The target, a bacterial CopG family transcriptional regulator: MTTQQVTIELPEPIFRQLVRIAEATHQPVEALVTQSVISNLPPFTENAPTDIQPELLRMQTVDKDELKAIAYAQVEPSDRERHLNLLKKNEEDLLTAEERQELTALRLAADHLMLRKAYAWSILRWRGQRIPPLQDLPVSL

The starting binder, a nanobody: QLQLVESGGGLVQAGGSMRLSCAASRNIFLYAMGWHRQAPGKQRELVAKISYARINYADSVKGRFTISRDNTKNTVYLQMNSLKVEDTAVYYCAASLAPNTPAYWGQGTQVTVSS

Computed backbone of the complex, before any changes:
């Protein structure tokens, strides 16, 4: 496992609180900081298709209103209707080559929408749980 | 928030070509991008939209117009060929986070096609 070092500055009240907790729990301050950072990261994107990963990473930085717009998005009614019609034609083995390509594109677009929505919801839930991993910390950030 | 600025409009003779550009103030990875137009006395209509896996064109422009995007330049293009007088309109760039629901609009650029 490869690790990297980073130097950070913490407000004095926050640092004192971390020291008190580290002493009470018999762990180094550095371990507590690492645990807190890991517990508060947004969901990893590395399991997503490679071509979508930049989009998901960018989503981690957008504001709440834009995330909600993504999270509440729905398939266009005309696309849903067209998709259903092509699925019926496929069951009857009536698709043209062009219609087969269109059905594939509609499926990919639907899958992409679902992935975006799921990730946007996971970020919204993560941001709503901005309670530190060491619960009961009185320090405001 | 996201600001969109269109350019490239102007006067062109029928049968000619023109390329519109839309520069975004920040990264456009998250957005479906599109062009709409509004002719005098008519309602604004979708011309072209580019999103994940799909590009859509209005029937009236299929085969003549091409939408493309360059995410590294935060720019969207509309290449318009074989222009007709009926294509005369103010063209607007739009960005959407949800399908068919533009969240941001540009100021518009006038395209005038003379016979």
């Amino acid at each position: 496992m490869t690790t990297q070092q980073v130097t950070i500055e913490l407000p004095e009240p926050i640092f004192r609180q971390l020291v008190r907790i580290a002493e009470a729990t018999h762990q180094p301050v550095e371990a507590l900081v690492t645990q807190s950072v890991i517990s508060n990261l947004p969901p990893f994107t590395e399991n997503a298709p490679t071509d979508i990963q930049p989009e998901l990473l960018r989503m981690q930085t957008v504001d709440k209103d834009e995330l909600k717009a993504i999270a509440y998005a729905q398939v266009e009614p005309s696309d849903r209707e067209r998709h259903l019609n092509l699925l019926k034609k496929n069951e009857e083995d009536l698709l043209t080559a062009e219609e087969r390509q269109e059905l594939t594109a509609l499926r990919l677009a639907a899958d992409h929408l679902m992935l975006r929505k799921a990730y946007a919801w996971s970020i919204l839930r993560w941001r709503g749980q901005r309670i530190p991993p060491l619960q009961d910390l009185p320090v405001s950030l | 928030q996201l600001q969109l600025v269109e350019s490239g409009g102007g006067l062109v003779q029928a049968g000619g070509s023109m390329r519109l550009s839309c520069a975004a103030s920040r990264n456009i990875f998250l957005y479906a991008m599109g062009w709409h137009r509004q002719a005098p006395g008519k309602q604004r209509e979708l011309v072209a939209k580019i999103s994940y896996a799909r590009i859509n064109y209005a029937d009236s422009v299929k085969g003549r117009f091409t939408i493309s995007r360059d995410n590294t330049k935060n720019t969207v293009y509309l290449q318009m060929n074989s222009l007709k007088v009926e294509d005369t309109a103010v063209y607007y760039c739009a960005a959407s986070l949800a399908p068919n629901t533009p969240a941001y609009w540009g100021q518009g650029t006038q395209v005038t096609v003379s016979s």

The site was mostly helical, with a loop at target Ala73 to Glu76. It mixed acidic target residues (Asp51, Glu66, Asp79) with hydrophobic ones (Ile52, Ile70, Leu108) and the basic Arg58 and Arg116. Numbering runs sequentially along each chain and follows no antibody scheme. All structures and outcomes were computed rather than measured, so every effect on binding is a prediction.

Round 1 swapped binder tyrosine 52 to aspartate in CDR2. The tyrosine had hydrogen-bonded to target Asp51 and rested against Ile52 and His112. By the model, the variant was far less likely to bind than the start. It could not be placed reliably on the target, probably because the swap removed a ring and brought negative charge toward target Asp51.

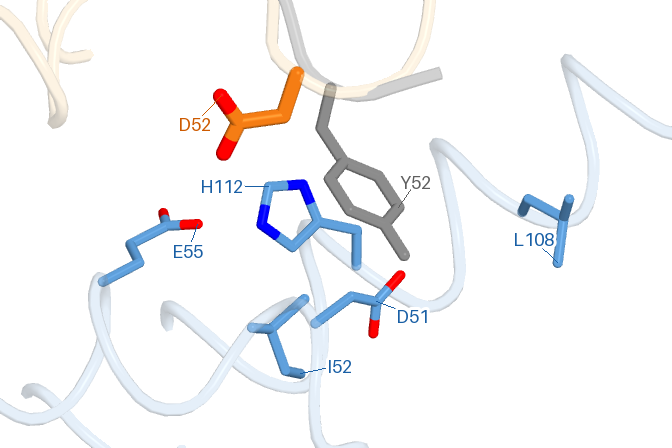
Binder tyrosine 52 (gray) to aspartate (orange), with target Asp51, Ile52 and His112 in blue. Here and below, any dashes link polar atoms that lie close in one sampled model; the text follows the consensus of the predictions, so the two can differ.

Round 2 combined binder serine 51 to aspartate in CDR2 with proline 99 to alanine in CDR3. The serine had no lasting target contact, while the proline lay against target Glu76 and Leu113. The pair outperformed the start in silico, and both swaps were carried forward. Binder Asp51 found no steady partner, and Ala99 kept only target Glu76. Among other shifts, binder Asn100 gained a hydrogen bond to the backbone of target Tyr72, Arg26 moved away from target Arg58, and Tyr52 lost its hydrogen bond. Removing proline may have let CDR3 settle better, but neither swap was tested alone.

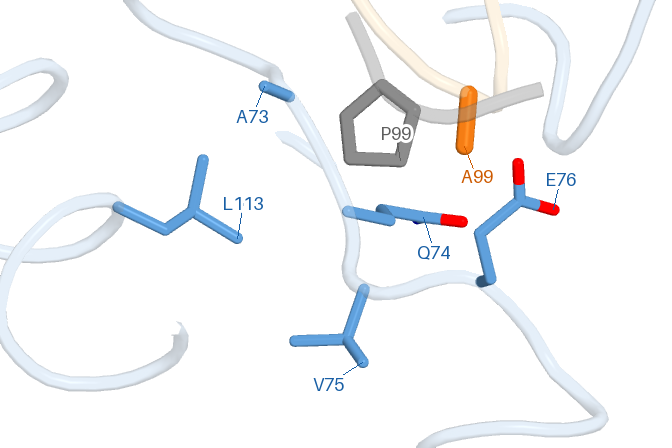
Binder proline 99 to alanine, beside target Ala73, Glu76 and Leu113.

Round 3 changed binder tyrosine 52 to tryptophan and asparagine 100 to tyrosine. Tyr52 had touched target His112, and Asn100 had hydrogen-bonded to the backbone of target Tyr72 and Gln74. This variant scored far below the best design so far. Trp52 reached target His112 and Arg116, while Tyr100 lay against target Glu76 and Pro77 without the backbone bonds. Losing those bonds plausibly mattered, though the bulkier tryptophan could share the blame.

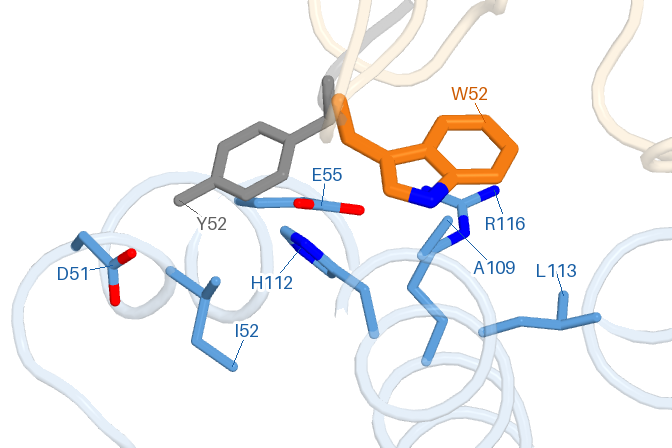
Binder tyrosine 52 to tryptophan, near target Asp51, His112 and Arg116.

Round 4 paired binder arginine 54 to tyrosine in CDR2 with alanine 103 to arginine in CDR3. Arg54 had formed a salt bridge with target Asp79 and touched Ala109; Ala103 had no stable contact. Together the swaps were expected to hurt. Tyr54 met target Val75, Asp79, Leu106 and Ala109 and hydrogen-bonded to the Ala110 backbone, while Arg103 only grazed target Glu66. The binder shifted, and its Arg26 lost a salt bridge to target Glu66. That displacement may have cost more than the new contacts returned.

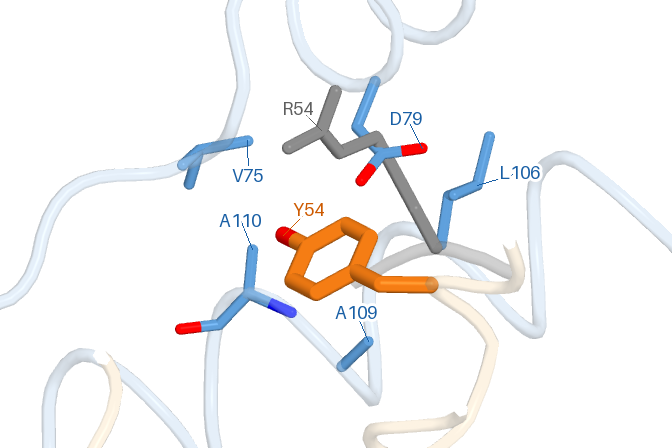
Binder arginine 54 to tyrosine near target Val75, Asp79 and Leu106, with the old binder laid onto the new pose.

Round 5 swapped binder tyrosine 52 to valine and arginine 54 to glutamine, replacing the ring against target His112 and the charge paired with target Asp79. The variant underperformed by a wide margin in silico. No dependable arrangement of the complex emerged, perhaps because CDR2 had given up aromatic packing and a salt bridge at once.

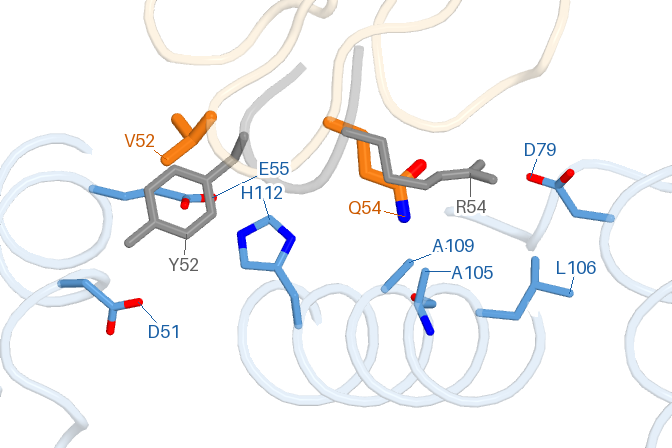
Binder tyrosine 52 to valine and arginine 54 to glutamine, laid onto the earlier pose near target Asp79 and His112.

Round 6 changed binder phenylalanine 29 to isoleucine in CDR1, where the ring had covered target Pro54, Glu55 and Arg58. The result scored above the best design so far and replaced it. Ile29 touched the same residues. Elsewhere, binder Tyr52 regained its hydrogen bond to target Asp51 and Ala53 met target Leu108, although Arg26 again approached target Arg58. The smaller, branched side chain may have seated the binder better along this helix.

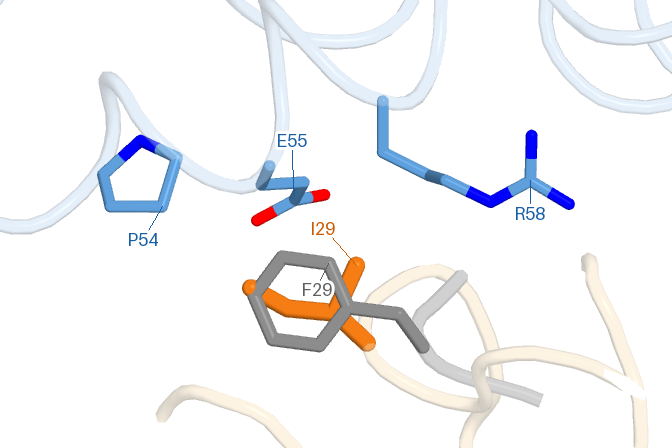
Binder phenylalanine 29 to isoleucine, against target Pro54, Glu55 and Arg58.

Round 7 tried binder leucine 97 to phenylalanine in CDR3. The leucine had nestled against target Glu66, Ala69 and Ile70, with its backbone hydrogen-bonded to target Arg116. The swap was expected to hurt badly. Phe97 kept those contacts, but others lapsed, including binder Asn27 with target Arg58 and binder Ala99 with target Glu76. The ring was probably too bulky to fit without disturbing its neighbors.

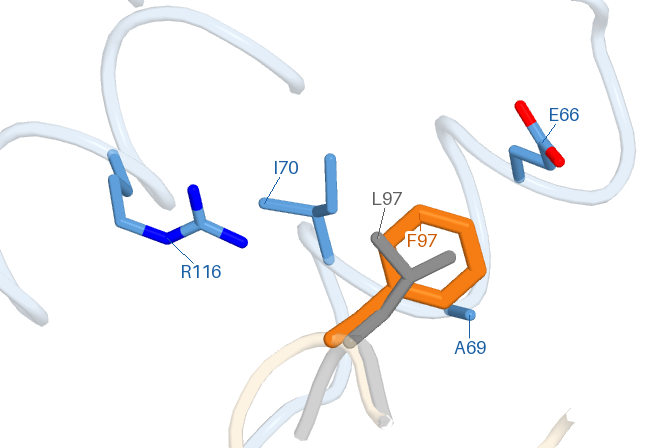
Binder leucine 97 to phenylalanine, among target Glu66, Ala69, Ile70 and Arg116.

Round 8 joined binder tyrosine 52 to histidine with asparagine 100 to leucine. Tyr52 had bonded to target Asp51 and touched Leu108 and His112, while Asn100 held the backbone of target Tyr72 and Gln74. Binding became much less likely, by the model. His52 retained only target His112, and Leu100 made no lasting contact. Either loss could explain the result: histidine has a shorter reach than tyrosine, and a leucine side chain cannot form hydrogen bonds.

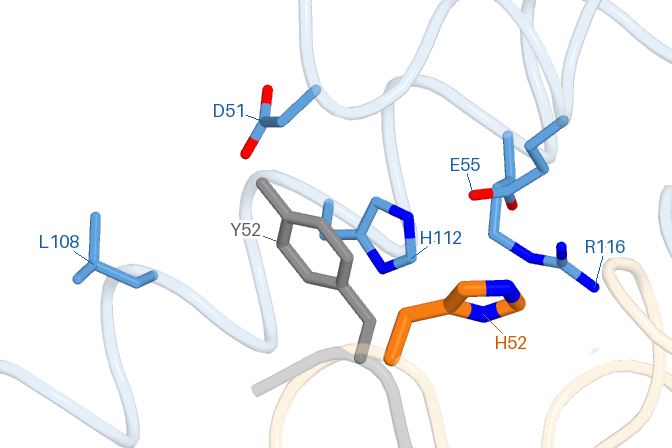
Binder tyrosine 52 to histidine, near target Asp51, Leu108 and His112.

Round 9 swapped binder asparagine 27 to arginine, at a CDR1 position that leaned on target Arg58. It scored below the best design so far. Arg27 still touched that arginine, and binder Ala53 lost contact with target Ala109. Repulsion between the positive side chains was a possible cause, though the contacts did not establish it.

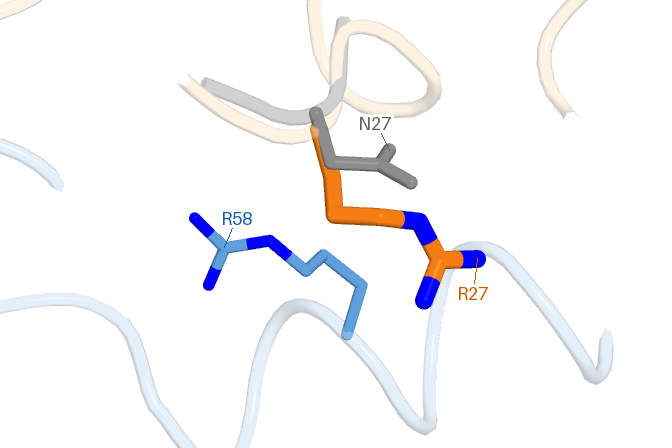
Binder asparagine 27 to arginine, beside target Arg58.

Round 10 made two CDR1 swaps, isoleucine 29 to leucine and tyrosine 31 to isoleucine. Binder Ile29 had sat against target Pro54, Glu55 and Arg58, and Tyr31 had hydrogen-bonded to target Glu66. In silico, the pair underperformed severely. The model settled on no trustworthy placement. Losing the tyrosine hydroxyl was a plausible reason, but its effect could not be separated from that of Leu29.

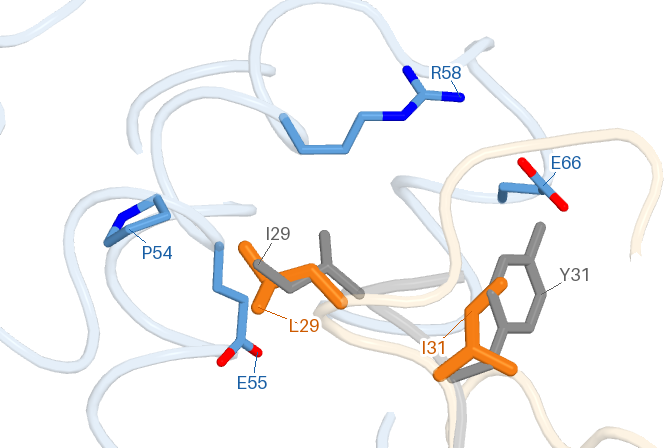
Binder isoleucine 29 to leucine and tyrosine 31 to isoleucine, laid onto the earlier pose near target Pro54, Arg58 and Glu66.

Round 11 tested binder arginine 54 to tyrosine alone. The arginine had paired with target Asp79 and touched Ala105. This variant was more likely to bind, by the model, and became the best design so far. Tyr54 spread across target Asp79, Glu102, Ala105 and Leu106 and hydrogen-bonded to Glu102. Binder Lys49 took over the salt bridge to target Asp79, perhaps offsetting the approach of binder Asp51 to that same acid. The ring seemingly added packing without leaving the charge unpaired. Round 4 had included Arg103 and still carried Phe29, so either difference might explain its opposite outcome.

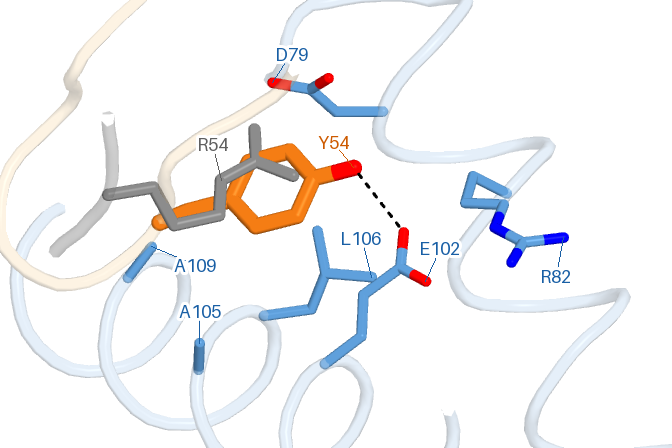
Binder arginine 54 to tyrosine, among target Asp79, Glu102, Ala105 and Leu106.

Round 12 changed binder leucine 97 to glutamate. The leucine had contacted target Glu66 and Ile70 and bonded through its backbone to Arg116. The variant scored far below the best design so far. Its position on the target was left uncertain, likely because a hydrophobic contact had become a negative charge next to target Glu66.

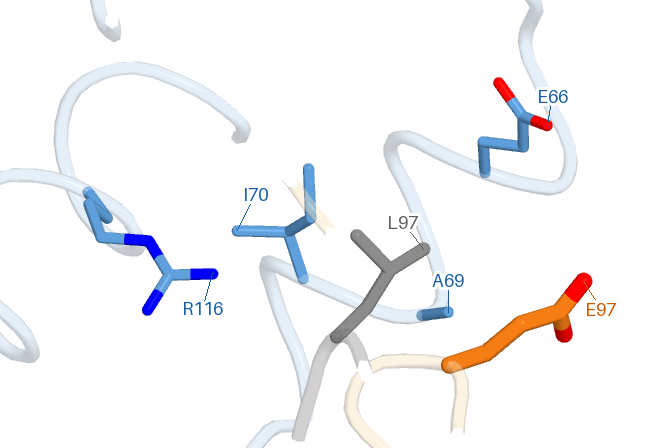
Binder leucine 97 to glutamate, near target Glu66, Ile70 and Arg116.

Round 13 swapped binder isoleucine 29 to phenylalanine, restoring the original residue where isoleucine touched target Pro54, Glu55 and Arg58. The reversal was expected to hurt. Phe29 kept those partners, but binder Leu30 lost target Arg58 and binder Asn100 lost target Ala73. As round 6 had suggested, the shape of this side chain seemed to influence the fit elsewhere.

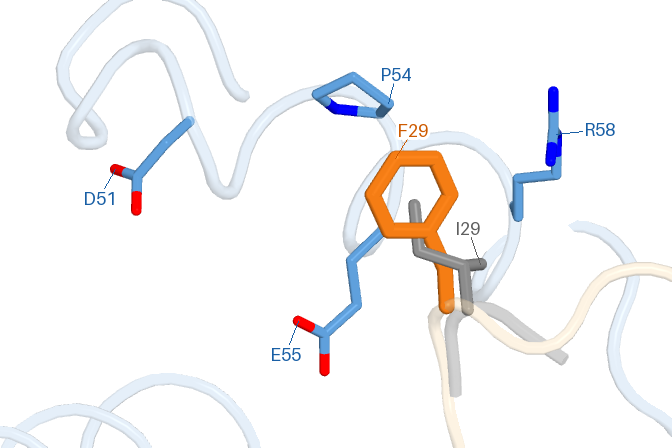
Binder isoleucine 29 to phenylalanine, against target Pro54, Glu55 and Arg58.

Round 14 tried binder arginine 26 to asparagine in CDR1. The arginine had formed a salt bridge with target Glu66 while lying near the positive target Arg58. The variant scored about level with the best design so far and was not adopted. Asn26 merely brushed target Arg58, so losing an attraction and a repulsion together may have evened out.

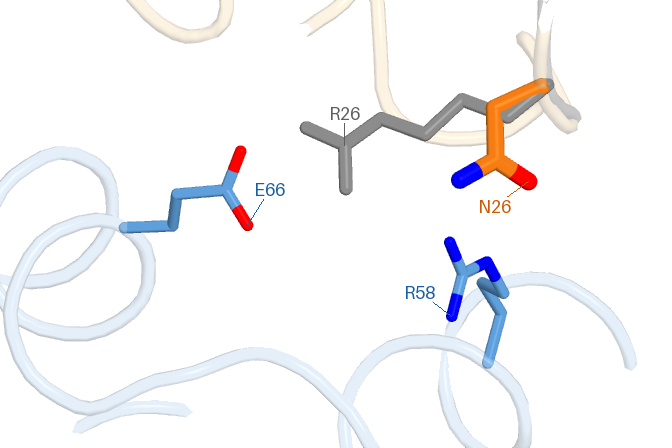
Binder arginine 26 to asparagine, with target Arg58 and Glu66.

Round 15 changed binder asparagine 100 to tryptophan. The asparagine had lain along target Ala73 and Gln74, bonding to the backbone of Tyr72 and Gln74. The swap underperformed in silico. Trp100 rested on target Glu76 and Pro77 instead, and binder Tyr104 regained a hydrogen bond to target Glu66. These gains apparently did not make up for the lost backbone bonds.

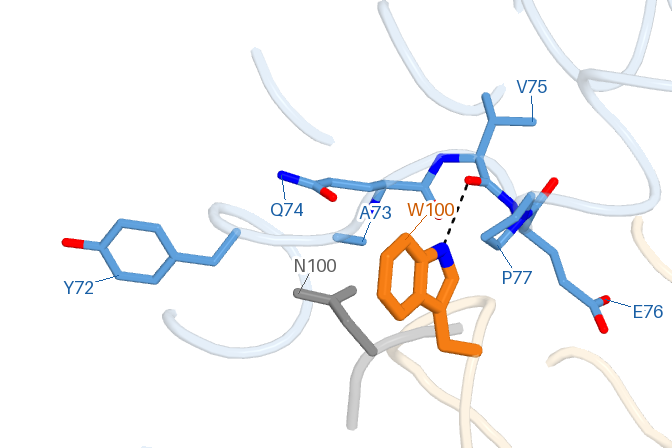
Binder asparagine 100 to tryptophan, along target Tyr72 to Pro77.

The best design overall came from round 11 and scored far above the start. It carried serine 51 to aspartate, proline 99 to alanine, phenylalanine 29 to isoleucine and arginine 54 to tyrosine, and its interface was predicted with confidence.

Its sequence: QLQLVESGGGLVQAGGSMRLSCAASRNIILYAMGWHRQAPGKQRELVAKIDYAYINYADSVKGRFTISRDNTKNTVYLQMNSLKVEDTAVYYCAASLAANTPAYWGQGTQVTVSS

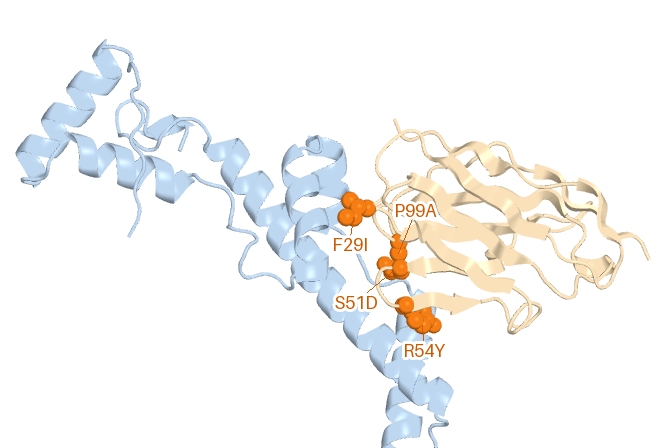
The whole final complex, with the target pale blue, the binder pale orange and the side chains that differ from the start as orange spheres.

The predictions favored a binder that engaged this target with all three CDRs. They preferred medium-sized aliphatic side chains at binder Ile29, against target Pro54 to Arg58, and at binder Leu97, against target Glu66 and Ile70. Tyrosines suited the acidic patches, with binder Tyr31, Tyr52 and Tyr54 bonding to target Glu66, Asp51 and Glu102 respectively, although Tyr31 was never changed alone. The small amide of binder Asn100 suited the backbone of target Tyr72 and Gln74. Binder Leu30 and Lys49 made contacts but went untested, binder Asp51 and Ala99 were favored as a pair, and position 26 tolerated asparagine. On the binder, the predictions argued against acids at 52 or 97, phenylalanine at 29 or 97, arginine at 27, and trading the hydrogen bonds at 100 for hydrophobic bulk.